Nanobody edits against a WGR domain-containing protein from Eubacteriales

The site on this Eubacteriales WGR domain-containing protein mixes greasy and charged chemistry at close quarters. A helix carries aliphatic side chains among lysines and arginines, and beside it lie a strand and polar loops. A nanobody has to cover the hydrophobic surface while accommodating the charges around it.

Target sequence: MEKRILISKILLFRDKIERWRICINYISNADFVLGYGFDKDKKMWKVYENNERGLKYEEYFKSEEEALEKLYKKVKFCYRTIK

Starting nanobody: QVKLQESGGGLVQPGESLTLSCAVSVRIDLAKLTGWYRQAPGKQREMVASIVRGNLPVYLDSVKGRFTVSRDNTKNTVKLQMNSLKPEDTAIYYCNAEFDINKRLEEYWGQGTQVTVSS

Here is the predicted structure of the unmutated complex.
């Protein structure tokens, strides 16, 4: 799926997942974040989730598109579980 | 403290154009996300157009090809050019910006500007 289409679909959820924030193409240490960004040390695209205690989940991908696809799945799952 | 102020809303006929402008009180190139949302009566707020990390604009499908979002880093403004307006574009339009300040996500909204498209 094209990068712009994926980002558009993800951003449709921005106001719909209560306290969760979505970080597009940058890595944040804030609580309650679903995000992706490029990890310069690993030279890979990171998808991550921070809960109230910080980093809960991370997974690495070779391409930005793969990371965006994973983030989209995580955002949809978050929406299904908290409305 | 960041302040956002919209302008340019109004009443127009179908097919006409409007340019919305959003003045931002700090350097806009520090924002991670800037853009426009809208809310029609009885509906949820929806993303209309966003600029992600500089020159990556994305759009709601129903406005794609008709609306153009841009920002002017010199004037610290975000603009929404709205062409070929339709009655379904009637809504309050909100400017939005997100900053990551001191490892905290800070999201700011303007007060909104009304756009009404009627025949």
């Amino acid at each position: 799926m094209e990068k712009r289409i994926l980002i558009s679909k993800i951003l449709l959820f921005r106001d719909k997942i209560e306290r969760w924030r979505i970080c597009i193409n940058y890595i944040s240490n804030a609580d309650f974040v679903l995000g992706y960004g490029f990890d310069k040390d690993k030279k890979m695209w990171k998808v991550y989730e921070n809960n109230e205690r910080g980093l809960k989940y991370e997974e690495y991908f070779k391409s930005e598109e793969e990371a965006l696809e994973k983030l989209y799945k995580k955002v949809k799952f978050c929406y299904r579980t908290i409305k | 403290q960041v302040k956002l102020q919209e302008s340019g809303g109004g009443l127009v006929q179908p097919g006409e154009s409007l340019t919305l402008s959003c003045a931002v009180s700090v350097r806009i190139d520090l924002a991670k996300l800037t853009g426009w949302y809208r809310q029609a009566p009885g509906k949820q707020r929806e993303m209309v157009a966003s600029i992600v990390r500089g020159n990556l604009p994305v759009y709601l499908d129903s406005v794609k090809g008709r609306f153009t979002v841009s920002r002017d880093n010199t004037k610290n403004t975000v603009k929404l050019q709205m062409n070929s307006l339709k009655p379904e574009d009637t809504a309050i339009y909100y400017c939005n910006a997100e900053f990551d300040i001191n490892k905290r996500l800070e999201e700011y909204w303007g007060q909104g500007t009304q756009v009404t498209v009627s025949s």

Residues are numbered sequentially along each chain, without an antibody numbering scheme. Every structure here is computed, and every gain, loss or tie is an estimate rather than a measurement.

At the start, the nanobody's CDR2 lies across target K3, R4, I7 and I24, its CDR3 reaches R21 and the loop around Y26, and several of its side chains converge on target R14. Each mutant is compared with the parent, meaning the best design so far.

P57I changes a CDR2 proline that only grazes target R4. The mutant is predicted to bind more tightly and becomes the parent. The isoleucine also just grazes R4, while framework M47 gains contact with target S8, and binder E98 and L105 lose their contacts with Y26. Replacing proline may let the backbone settle differently, but the local contacts do not explain the gain.

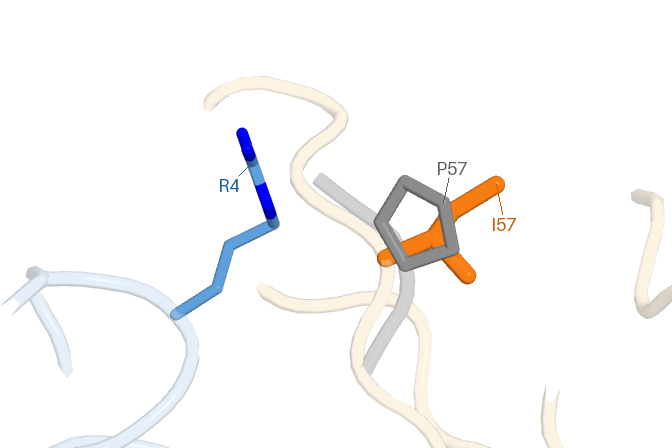
P57I beside target R4, with the old side chain in gray, the new one in orange and target residues in blue. Dashes in these pictures mark polar contacts in a single prediction; the description keeps to bonds found in a majority of the models.

L33P/N96F replaces a CDR1 leucine resting on target L11 and R14 and a CDR3 asparagine hydrogen-bonded to R14. Predicted binding is essentially unchanged, and the parent stays. P33 makes no lasting contact, F96 leans on R14, and binder Y37 loses its hydrogen bond to that arginine. The backbone of binder L105 gains one to target R21, so gains and losses may cancel.

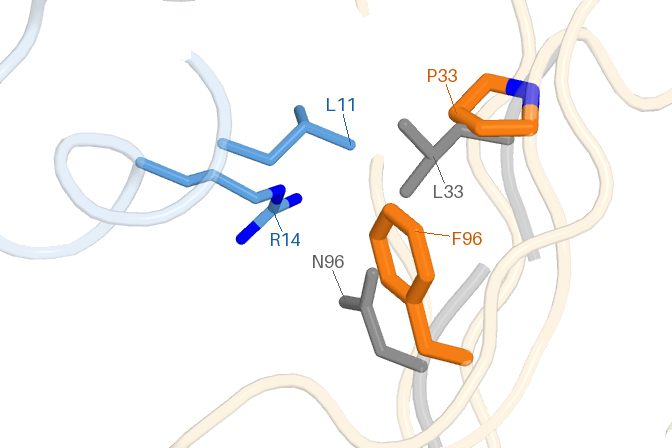
L33P/N96F with target L11 and R14.

R53D reverses the charge of a CDR2 arginine that hydrogen-bonds to the backbone of target N25 and lies against N25 and Y26. This is predicted to diminish binding. The aspartate hardly reaches N25, and binder E98 loses a salt bridge to target R21. A short acid probably cannot replace the arginine's reach or its ability to donate a hydrogen bond.

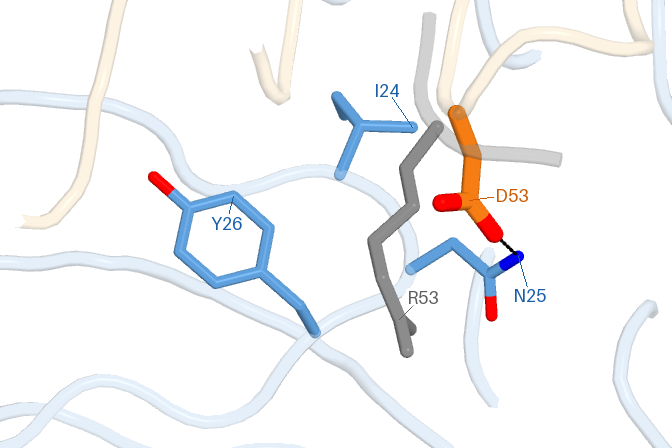
R53D near target I24, N25 and Y26.

L33I/L105V alters two leucines, the first touching target L11 and R14, the second, in CDR3, touching R21, C23 and V33. The pair ranks far better, and both edits are carried forward. I33 keeps the R14 contact, and V105 stays against R21 while adding a backbone hydrogen bond to it. In the framework, Y37 now bonds to the backbone of target L11 and W109 meets D15, although binder E98 gives up its bridge to R21. The beta-branched side chains may let the nanobody seat more closely, but neither edit can be credited alone.

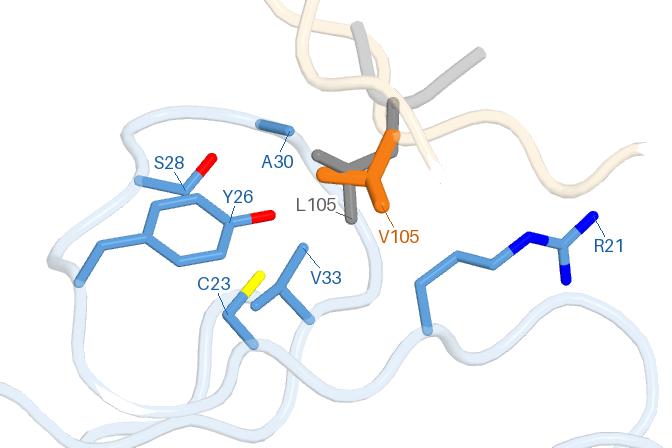
L105V among target R21, C23, Y26, S28, A30 and V33.

E107L removes a CDR3 glutamate that forms a salt bridge with target R14 and rests against R21. The edit is predicted to boost binding and joins the parent. Leucine lies against both arginines, and binder Y37 gains contact with target D15. The glutamate sat close to D15 in the starting design, so removing it plausibly relieves repulsion, while leucine suits the arginines' hydrocarbon stems. Binder E98 still supplies R14 with a countercharge.

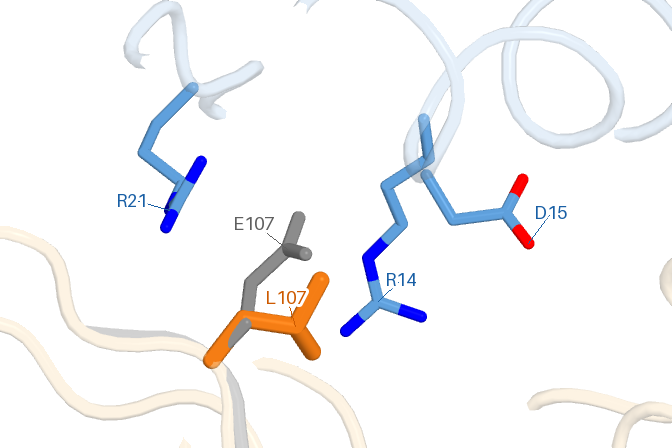
E107L with target R14, D15 and R21.

V52W enlarges a CDR2 valine that sits against target I24. The mutant ranks far worse. No reliable bound arrangement emerges, so there are no new contacts to read. The indole may simply be too large for the space.

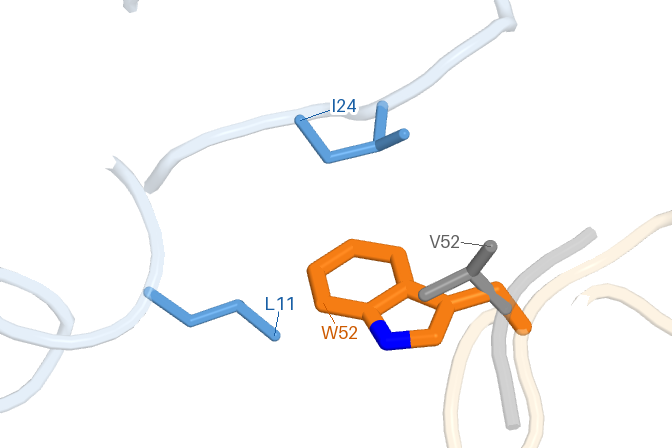
V52W beside target L11 and I24.

V58R puts a charge in place of the CDR2 valine covering target R4 and I7. Binding is predicted to be much weaker, and the mutant's placement on the target is too uncertain to interpret. A long cation is probably a poor match for a spot between an isoleucine and another arginine.

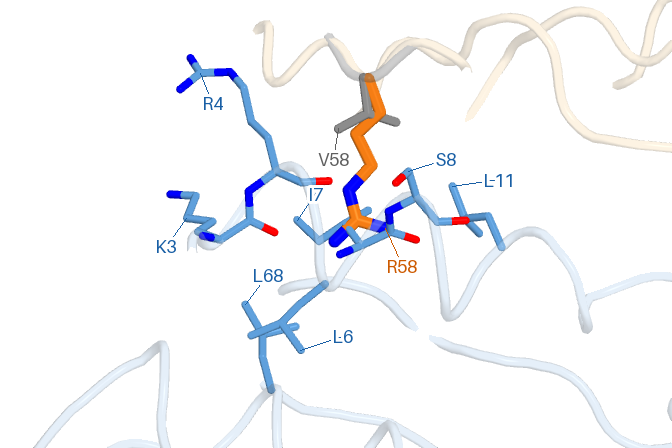
V58R overlaid on the parent's pose, near target K3, R4, I7, S8 and L11.

V52S swaps the valine against target I24 for something smaller and polar. It is predicted to diminish binding sharply. Serine holds no consistent contact, and binder Y37 loses both its hydrogen bond to R14 and its contact with D15. New contacts from binder I33, I57 and V58 do not make up for this. Together with the tryptophan, the result suggests that position 52 needs a hydrophobic group of about valine's size.

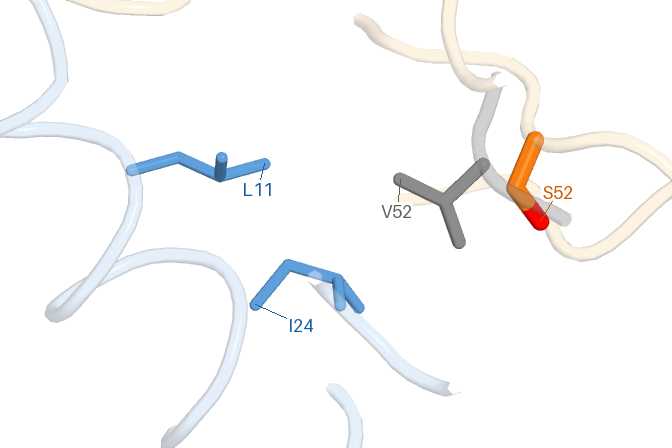
V52S beside target L11 and I24.

K103W changes a CDR3 lysine that only brushes target N29, A30 and D31. The mutant ranks worse. Tryptophan settles against N29, binder I33 reaches I24, and binder E98 hydrogen-bonds to Y26. These additions do not explain the decline, though a lysine may be more at home than an indole beside a polar loop containing an aspartate.

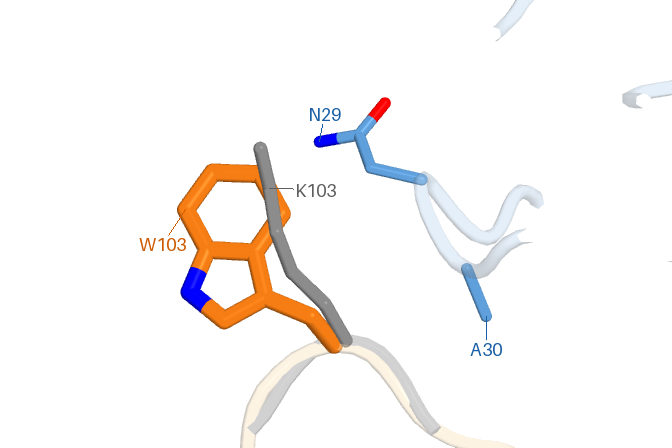
K103W next to target N29 and A30.

D100M replaces a CDR3 aspartate that lies against target Y26 and hydrogen-bonds to S28. The mutant is predicted to bind more weakly. Methionine touches S28 without bonding to it and leaves Y26, which suggests that a compact polar group serves this loop better than a flexible, greasy one.

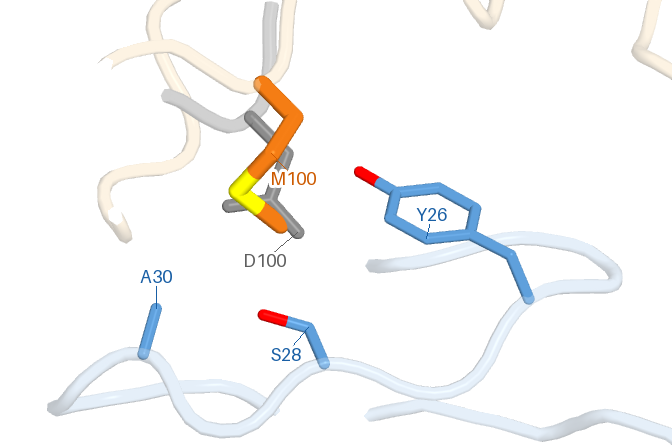
D100M with target Y26, S28 and A30.

S50W adds bulk at a CDR2 serine that makes only glancing contact with target L11. It ranks worse than the parent. The indole does reach L11 and R14, and binder I33 and V58 pick up contacts on the helix. However, binder Y37 loses its bond to the L11 backbone, Q44 leaves target K16 and M47 leaves S8. The ring appears to gain its contacts by propping the framework away.

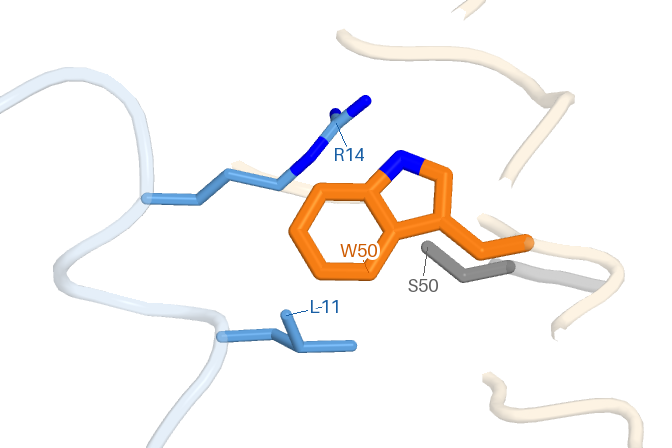
S50W with target L11 and R14.

V58H/R104Y changes the valine on target R4 and I7 along with a CDR3 arginine that skims A30. Predicted binding falls steeply. H58 still touches R4 and I7, and Y104 still only skims A30, but the nanobody shifts, Y37 loses its hold on target R14 and D15, and Q44 parts from K16. Given V58R, a larger polar residue at 58 is a reasonable suspect, although the two edits are not separated here.

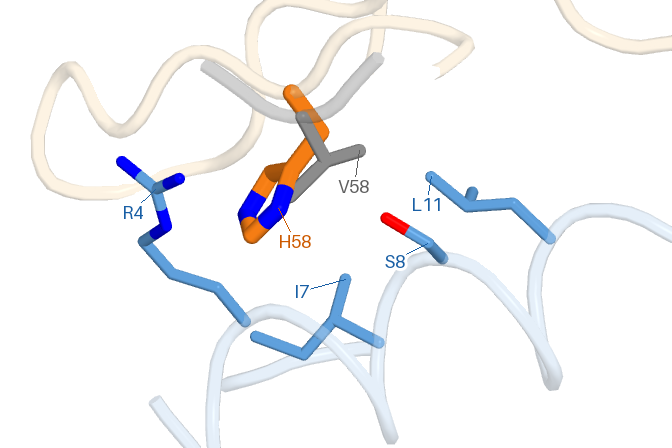
V58H near target R4, I7, S8 and L11.

D100Y puts an aromatic ring in place of the aspartate that contacts target Y26 and bonds to S28. The mutant is predicted to bind far more weakly. Tyrosine keeps the Y26 contact but bonds to N29 instead, and binder Y37 again loses R14 and D15. As with methionine, a larger neutral residue seems to fit this loop poorly, here perhaps disturbing the rest of the interface.

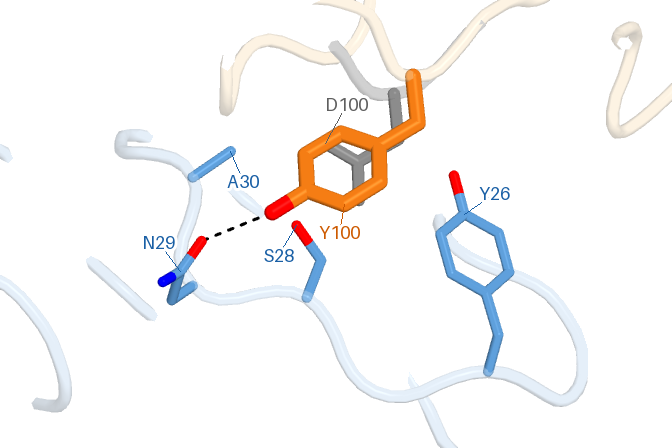
D100Y among target Y26, S28, N29 and A30.

V52W/L56A combines a tryptophan at the valine touching target I24 with trimming of the CDR2 leucine that rests on K3 and R4. The pair ranks far worse, with no dependable model of the complex. Shortening a neighbor evidently does not rescue the tryptophan. Since V52W does this badly alone, the effect of L56A remains unknown.

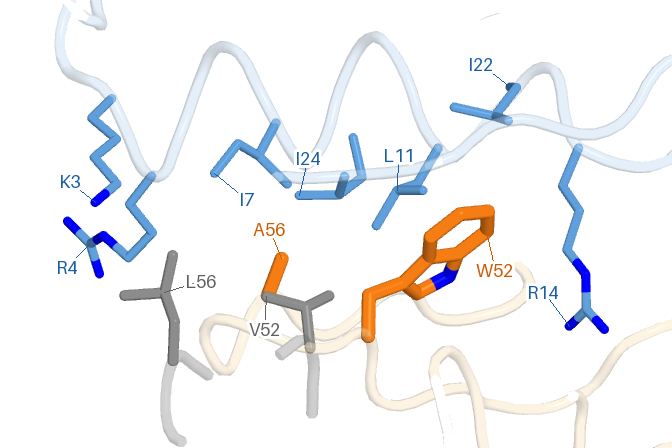
V52W/L56A with target K3, R4, I7, L11, R14, I22 and I24.

V52Y places tyrosine at the same valine beside target I24. A large drop in binding is predicted. The ring spreads over I7, L11 and I24, and binder E98 gains a bond to Y26, but I33 leaves target R14 and Y37 loses the L11 backbone and D15. Wider local contact apparently costs the fit nearby, consistent with a site sized for valine.

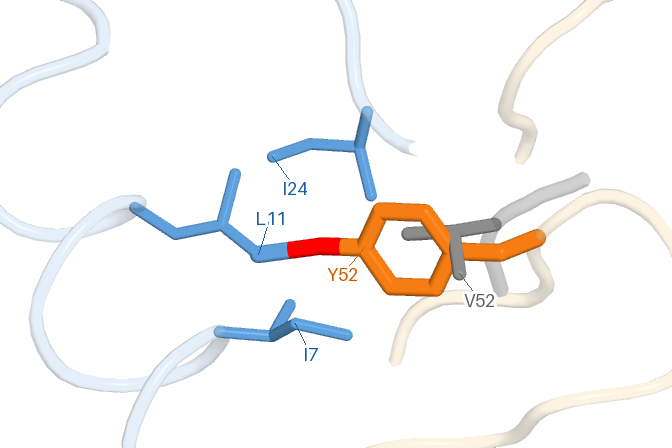
V52Y against target I7, L11 and I24.

E98D shortens the CDR3 glutamate that forms a salt bridge with target R14. The mutant is predicted to bind more tightly and becomes the parent. Aspartate keeps the bridge, while binder I33 gains a backbone hydrogen bond to R14 and a contact with I24. Binder Y37 now rests against R14 instead of hydrogen-bonding to it. The shorter acid may hold the arginine where its neighbors can close around it.

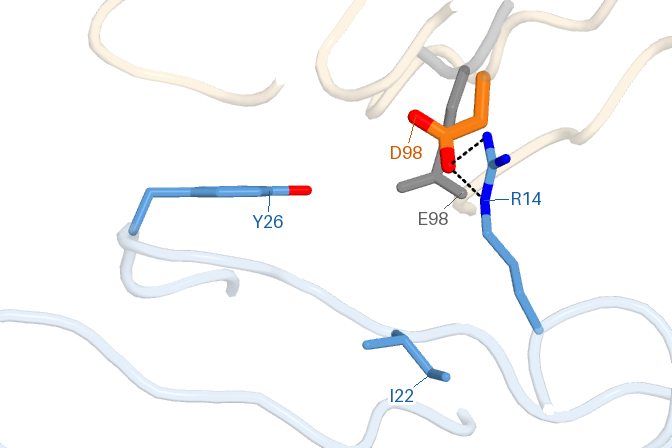
E98D with target R14, I22 and Y26.

K32L replaces a CDR1 lysine that lies against target Y26. The mutant ranks level with the parent and is not kept. Leucine makes the same contact, while binder R53 trades its hydrogen bond to the N25 backbone for simple contact with that residue. The tyrosine probably needs only hydrocarbon from this position, which either side chain offers.

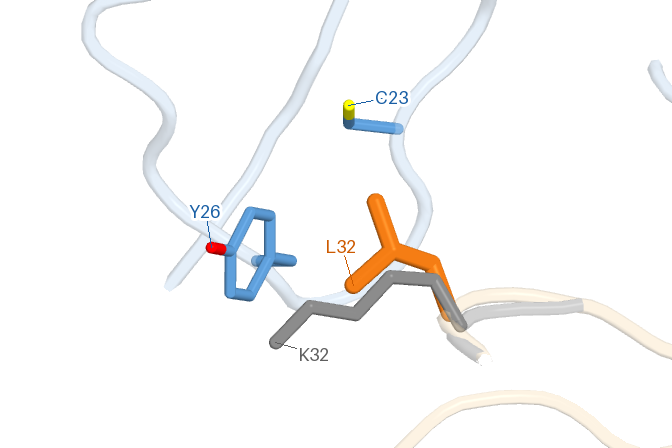
K32L near target C23 and Y26.

D100H/L107F changes the aspartate now hydrogen-bonded to target Y26 and S28, and the leucine lying on R14 and R21. Together they are predicted to diminish binding. H100 keeps the S28 bond and touches Y26 and A30, but no longer bonds to Y26. F107 adds D15 to its arginine contacts, while binder Y37 comes off R14. Either ring could be too bulky, and their effects cannot be told apart.

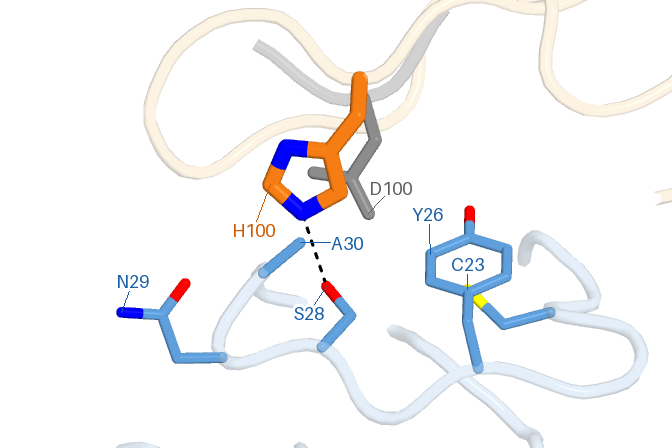
D100H among target C23, Y26, S28, N29 and A30.

V105P replaces the valine that touches target R21 and hydrogen-bonds to it through the backbone. The mutant ranks worse. Proline contacts R21, C23 and V33, as the original leucine did, but the hydrogen bond is gone, probably because proline has no amide hydrogen to donate. Binder I33 also loses its bond to R14 and its contact with I24, and Y37 leaves R14.

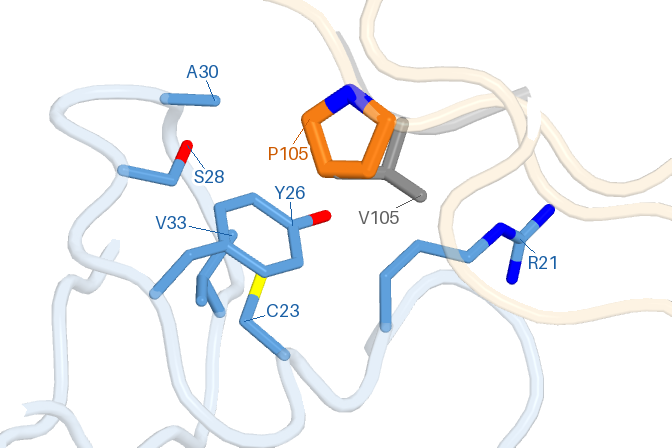
V105P among target R21, C23, Y26, S28, A30 and V33.

The best design overall is the E98D mutant, which carries L33I/P57I/E98D/L105V/E107L. It ranks far better than the start, and its interface is predicted with confidence.

Final nanobody: QVKLQESGGGLVQPGESLTLSCAVSVRIDLAKITGWYRQAPGKQREMVASIVRGNLIVYLDSVKGRFTVSRDNTKNTVKLQMNSLKPEDTAIYYCNADFDINKRVELYWGQGTQVTVSS

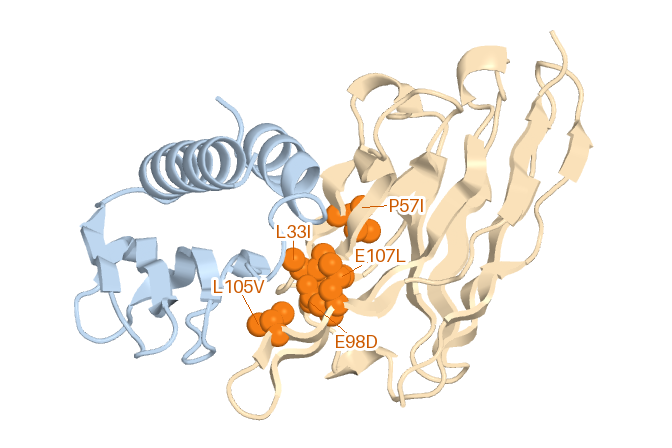
The final complex, with the target in pale blue, the nanobody in pale orange and side chains that differ from the start as orange spheres.

The predictions favor a binder built around target R14, with a short acid at position 98 for the salt bridge, I33 and Y37 close alongside, and N96 adding a hydrogen bond. At 107 they prefer leucine, lying on target R14 and R21, to a second acid near D15. Position 105 does well with valine and a backbone free to bond to R21, and isoleucine is preferred to proline at 57. The framework also takes part, with binder Q44, R45, M47 and W109 meeting target S8, L11, D15 and K16.

In CDR2, the predictions favor valines at 52 and 58 over target I24 and I7, a small residue at 50, and arginine at 53 to reach the N25 backbone. Along the target loop from Y26 to D31, they favor aspartate at 100 and lysine at 103, while 32 accepts lysine or leucine. They argue against serine at 52, arginine at 58, an acid at 53 and proline at 105. Above all, they disfavor large rings at 50, 52, 100 and 103, where added local contact often comes with the loss of interactions elsewhere.